Mutating an antibody against a Pseudomonas DUF1652 domain-containing protein

The target, a DUF1652 domain-containing protein from Pseudomonas: MLSVLELRQIIEKGFLPRVCECRIQPDLSITVRVSDQATGRVDLLEAGIASQTLINSQAINKLVSELREDLAFCRQTRKRWARL

The starting antibody Fv, numbered sequentially along each chain: VH: QVQLTESGPGLVAPSQSLSITCTVSGFSLTELIIHWVRQPPGKGLEWLVVISWEGNKAYNSALKSRLSISKDNSKSQVFLKMNSLQTDDTAMYYCARSQFVKYWGQGTTLTVSS VL: DIELTQSPATLSVTPGDSVSLSCRASQSVGKLLHWYQQKSHESPRLLIKYGSSLESGIPSRFSGSGSGTDFTLSINSVETEDFGMYFCQQIFELPLTFGGGTKLEIK

This is the structural model for those sequences.
């Protein structure tokens, strides 16, 4: 079983070189904030992620992969809105 | 948890203006993108407007001449304004956050009736 | 603006039936299309992201397929809790647009 520190480190490393802050709440839910290093702008903010199924690195990597898909969409949206 | 709560006048006469507020708790508005979406009774969803982290805005083109959006970061509030209301503006008005509009408020009903 | 056309407008089925709902975009949106469920007096609930990615917490009987202009939401073995409205939304460009919806109702 992974520690809170290990869980946090795997998630945060999954977004390098972008700044990722992963916080584990007292109820064990997860908040993930990914921001642009140069501007500090928040590109992805997900809260209330259940941690009960994150029992191994495979499960955590699946979560990171899903969040990276969302991040890619968020960044594309920023570019599109800049044209408008 | 991030919470979105809409509040507005409920009932407005035709030709008047709508002003509704989305109050956000849990996060700073500088970290969020906020959308407004409406739904007439028994009908589909209509996206209205978005305001970005920086305050950049984009509007539904059919409604652009009547819409404005603004926010006050210090109060954690986003404001939707719509002018020249008609009865077909009667709808549930939702605020929502995220680029993919995943997190929705409960909505506030606006009725436009004489 | 990108128009999304959903069909059929109404789909009447018996629990246990399998169904497919269609969403057609007026121009290609790649995979940038979401599906929502909305029950009476509730806010929309996200079901499927990016054409085919199942949202966390959504039953596996829901699935999405398609890309470009033609998208399908499938429900394998409809349950009584599944009756309601279903909307597609393109996320390719602003203004964001929704389909007109498909009502899934009990026969």

All structures and binding effects here were predicted from modelled interfaces, and none was measured.

The first candidate, heavy E31I + light I91T + light L94V, left predicted affinity about the same and was not kept. In a shifted pose, heavy I31 lay against target L45, giving up the glutamate's salt bridge to target R33. Light T91 still touched target F73, but the shorter light V94 hardly reached target W81. Gains and losses may have cancelled.

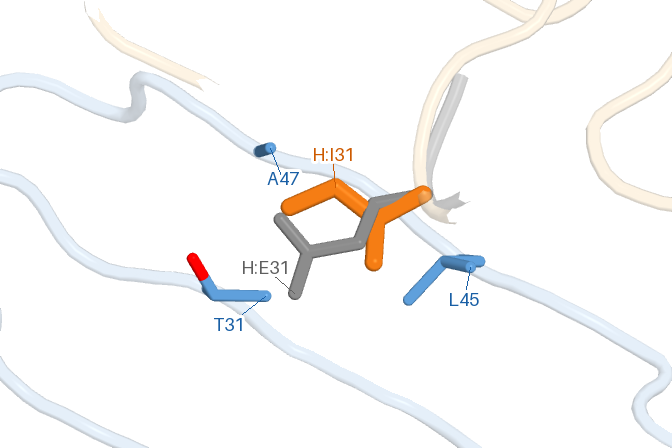
Heavy E31I near target T31, L45 and A47, with the old binder laid onto the new pose (old side chain gray, new orange, target residues blue). Each close-up shows one of several predicted models, with close polar atoms joined by dashes; the text goes by what most predictions agree on, which may be fewer bonds.

Heavy E31D + light I91A came out ahead in the prediction and became the parent sequence. Both side chains shrank but kept their partners: heavy D31 paired with target R33 and touched V42, while light A91 rested on target F73. The unchanged contacts do not explain the gain.

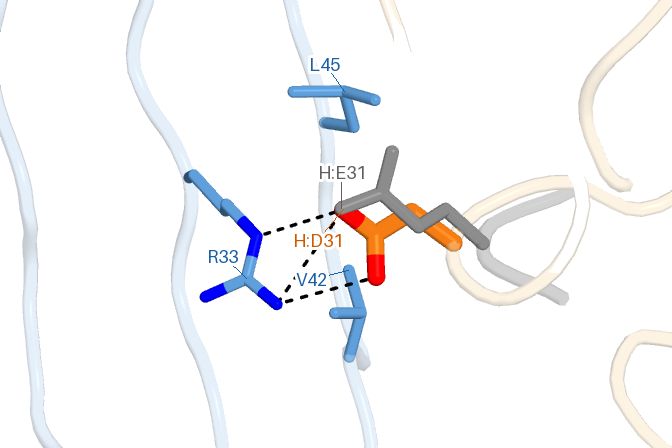
Heavy E31D with target R33, V42 and L45.

With heavy L32P + heavy K102Y + light K49Y, predicted affinity was far lower, and the parent sequence stayed. No reliable complex emerged. The two lysines had formed salt bridges, heavy K102 to target E46 and light K49 to target D70, which neutral tyrosines cannot reproduce. The proline may also have distorted the first heavy-chain loop.

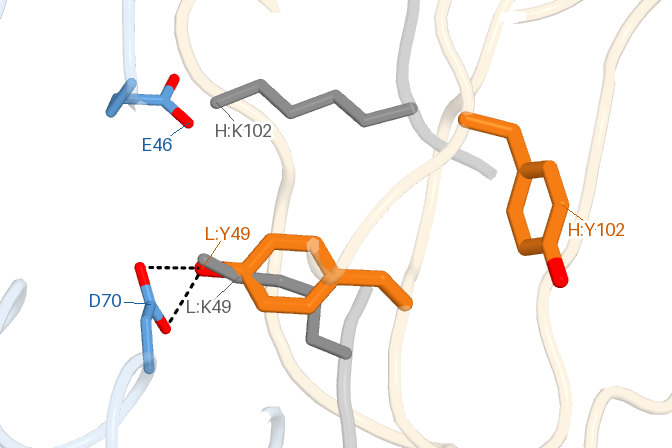
Light K49Y and heavy K102Y with target E46 and D70.

Heavy F27R + heavy E54D + light L32F was predicted to weaken binding and was dropped. As the pose moved, heavy R27 hydrogen-bonded to target S29 and T31, and light F32 touched target Q76 as well as F73. Heavy D54, however, lost the glutamate's salt bridges to target R41 and R78. Aspartate's shorter reach is one plausible cause of the decline.

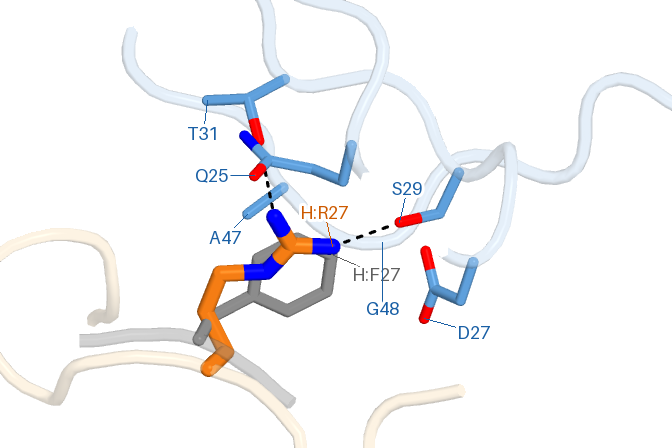
Heavy F27R near target Q25, D27, S29, T31, A47 and G48, with the old binder laid onto the new pose.

Next, heavy I33N + light F92E fell far behind in the prediction and was discarded. The placement of the antibody became uncertain. Heavy I33 had lacked a consistent partner, whereas light F92 had lain against target R80 and hydrogen-bonded to it through the backbone. Glutamate might seem a natural match for arginine, but an aromatic ring offers a broad packing surface that a carboxylate lacks. Either mutation could have been responsible.

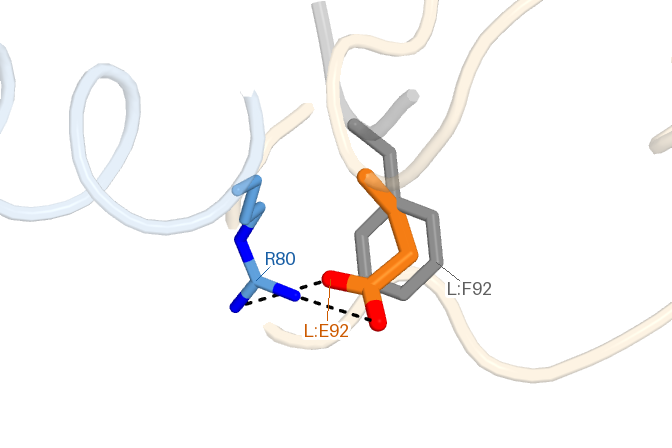
Light F92E with target R80.

Predicted affinity was much lower for heavy N56M + heavy K102H, which was also set aside. Heavy M56 reached target W81 in an altered pose, but heavy H102 only grazed target E46, where lysine had made a salt bridge. Histidine is shorter and mostly uncharged at neutral pH, so it probably suited this acidic spot poorly.

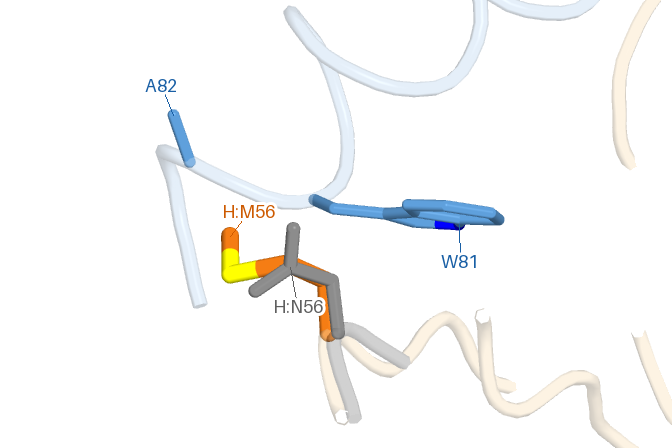
Heavy N56M near target W81 and A82, with the old binder laid onto the new pose.

Heavy A58Q + heavy Q99R + light F92W was predicted to strengthen binding and became the parent sequence. Heavy Q58 reached target A82 and L84, where alanine had made no lasting contact. Heavy R99 kept the packing on target F73, C74 and W81, and replaced a hydrogen bond to the C74 backbone with bonds to T77 and the L84 backbone. Light W92 preserved the contacts with target R80. The longer side chains may have outweighed the loss of the bridge from heavy D31 to target R33 as the pose shifted.

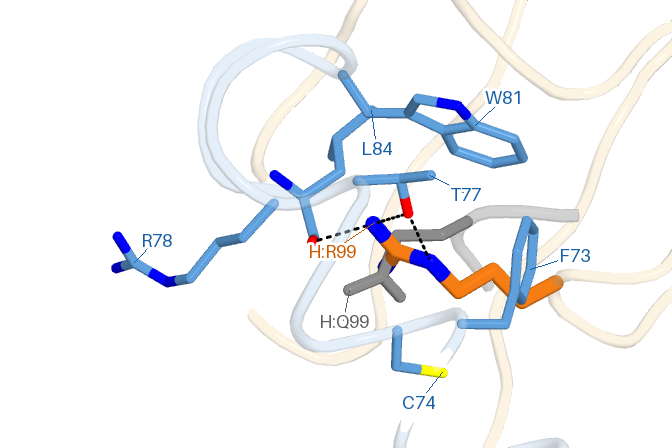
Heavy Q99R with target F73, C74, T77, R78, W81 and L84.

Heavy R99M + light L32Y came out level in the prediction, so the parent sequence stood. Heavy M99 lost arginine's hydrogen bonds but still packed against target F73, C74, T77 and W81. Light Y32 gained a hydrogen bond to target Q76 and contact with R80. Length may matter more than charge at heavy 99, although the tyrosine could have masked a loss.

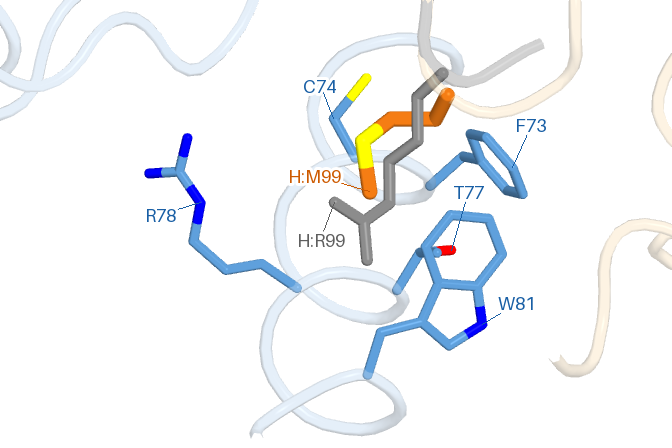
Heavy R99M near target F73, C74, T77, R78 and W81, with the old binder laid onto the new pose.

For heavy W53F + heavy K102R + light S53T, predicted affinity hardly moved, and the candidate was not adopted. Heavy F53 covered target V42 and L45 as tryptophan had, and light T53 retained the hydrogen bond to target E69. Heavy K102 no longer had a stable partner in the parent sequence, and arginine only brushed target E46. These conservative exchanges left the interface much as it was.

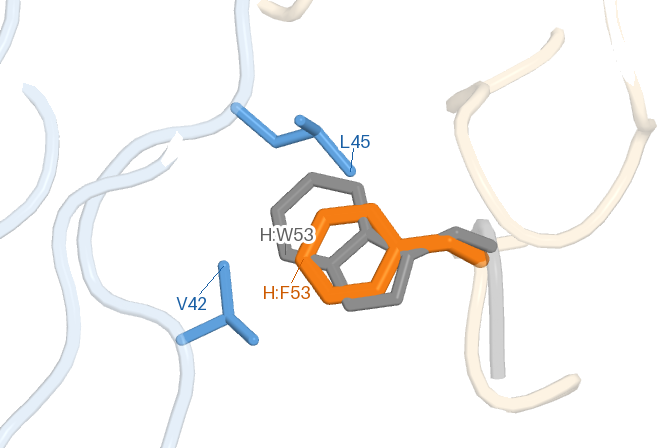
Heavy W53F with target V42 and L45.

Heavy L32K + heavy W53Q + heavy S98R was predicted to weaken binding greatly and was not carried forward. Heavy K32 formed a salt bridge to target E46, and heavy R98, replacing a serine hydrogen-bonded to E46, bridged both E46 and D70. But heavy Q53 lost the packing on target V42 and L45, and heavy F27 left target Q25, A47 and G48. The new charge pairs apparently could not make up for the lost packing.

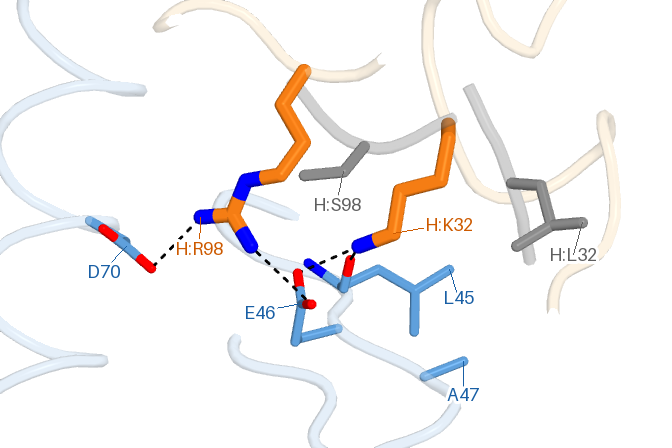
Heavy S98R and heavy L32K with target L45, E46, A47 and D70.

Predicted affinity was higher with heavy F27R + heavy I33Y + heavy K102R, which became the parent sequence. Heavy R27 traded phenylalanine's packing for a salt bridge to target D27 and a hydrogen bond to S29. Heavy Y33 reached target L84, which isoleucine had not, and heavy R102 bridged target E46 and D70. Both arginine mutations had appeared earlier without these bridges or any overall gain, so their value probably depended on the surrounding residues.

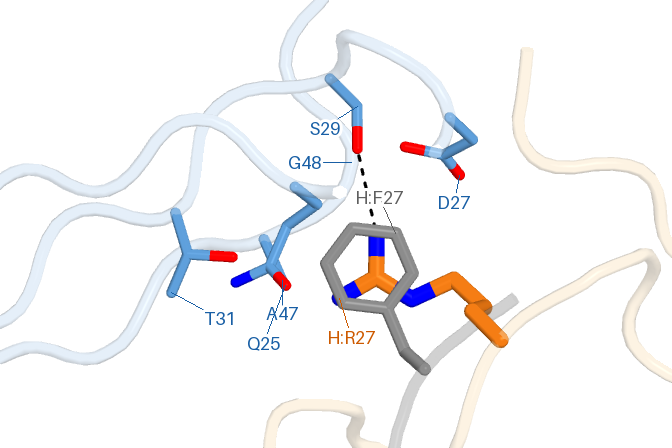
Heavy F27R with target Q25, D27, S29, T31, A47 and G48.

Heavy Q58G + heavy R102K came out behind in the prediction and was dropped. Glycine at heavy 58 gave up most of the contact with target L84, and heavy K102 held neither target E46 nor D70. Lysine has the same charge as arginine, but lacks the wide guanidinium group that can engage two carboxylates at once. Both losses may have contributed.

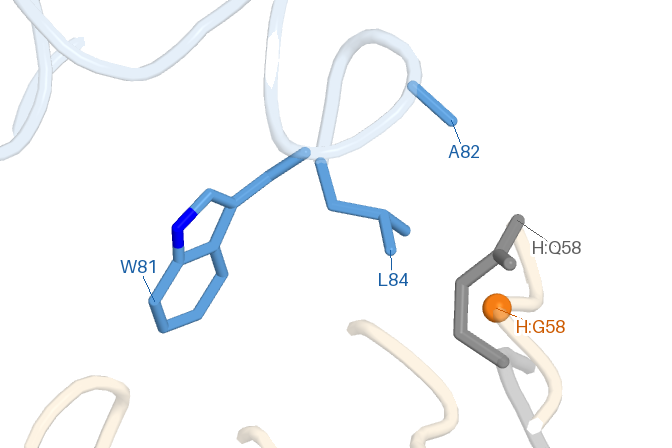
Heavy Q58G with target W81, A82 and L84.

The candidate heavy T30I + heavy W53Y + heavy R99G had far lower predicted affinity and was passed over. Heavy I30 gained packing on target L45, while heavy Y53 lost it and kept only V42. Heavy G99 gave up both hydrogen bonds and nearly all packing around target F73, C74 and W81. Since glutamine, arginine and methionine had all filled that space, emptying it was likely the main cost.

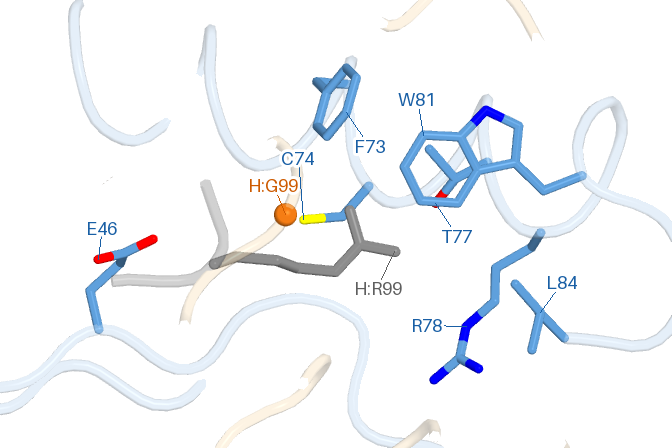
Heavy R99G with target E46, F73, C74, T77, R78, W81 and L84.

Heavy R27Q + heavy D31L + light L94V was predicted to weaken binding, leaving the parent sequence in place. Heavy Q27 touched target A47 but lost the links to D27 and S29. Heavy L31 kept the packing on target T31, L45 and A47 without aspartate's hydrogen bond to T31, and light V94 still met target W81. The missing polar interactions offer the simplest explanation.

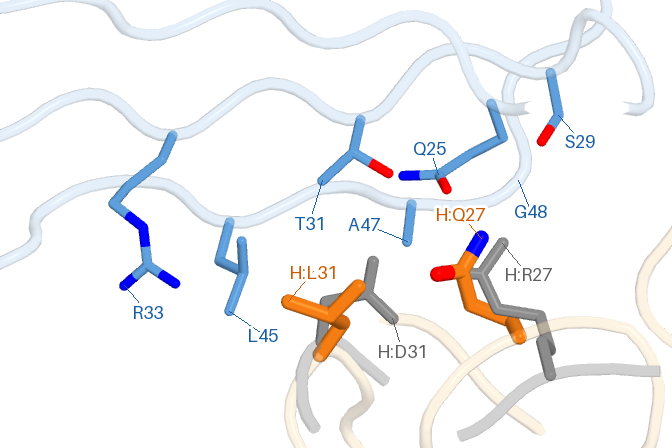
Heavy D31L and heavy R27Q with target Q25, S29, T31, R33, L45, A47 and G48.

Heavy R27F + heavy W53R + light W92L came out behind in the prediction and was not kept. Heavy F27 packed on target T31 and A47 in place of the bridge to D27. Heavy R53 hydrogen-bonded to the target V42 backbone but packed only on L45. Light L92 still lay against target R80, which gained a salt bridge from light E93. Losing one arginine bridge and two large rings plausibly outweighed this gain.

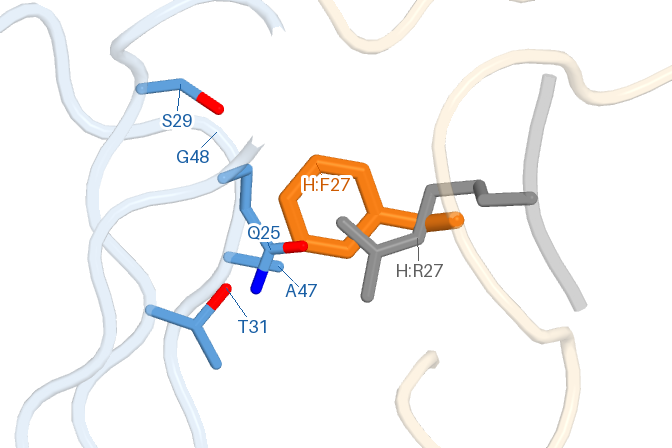
Heavy R27F near target Q25, S29, T31, A47 and G48, with the old binder laid onto the new pose.

The best design overall carried heavy F27R + E31D + I33Y + A58Q + Q99R + K102R and light I91A + F92W. It came out far ahead of the starting antibody in the prediction, with a confidently modelled interface.

Its sequence: VH: QVQLTESGPGLVAPSQSLSITCTVSGRSLTDLYIHWVRQPPGKGLEWLVVISWEGNKQYNSALKSRLSISKDNSKSQVFLKMNSLQTDDTAMYYCARSRFVRYWGQGTTLTVSS VL: DIELTQSPATLSVTPGDSVSLSCRASQSVGKLLHWYQQKSHESPRLLIKYGSSLESGIPSRFSGSGSGTDFTLSINSVETEDFGMYFCQQAWELPLTFGGGTKLEIK

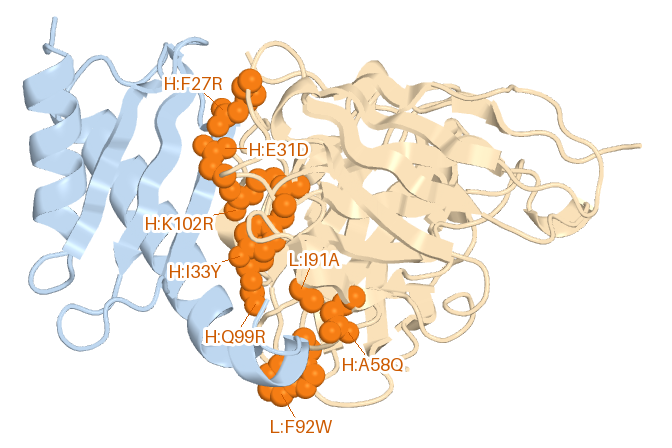
The whole final complex, with the target pale blue, the binder pale orange and side chains that differ from the start as orange spheres.

Because mutations were always tested together, the preferences at single positions remain inferences. Around target F73, C74, T77 and W81, the predictions favored a long side chain at heavy 99, either arginine or methionine. Heavy F100 and light L32, Y50 and A91 completed the packing on target F73, and light L94 and L96 covered W81. Aromatic residues were favored at heavy 53, against target V42 and L45, and at light 92, against target R80. Heavy Y33 and Q58 supplied the reach to target L84.

For the target's acidic residues, the predictions favored arginine at heavy 102 for E46 and D70 and, in the final setting, at heavy 27 for D27. Light K49, Y50 and S53 engaged target E66, D70 and E69, and aspartate at heavy 31 hydrogen-bonded to target T31. The predictions argued against glycine at heavy 58 or 99, loss of positive charge at heavy 102, and adding charge pairs at the expense of aromatic packing.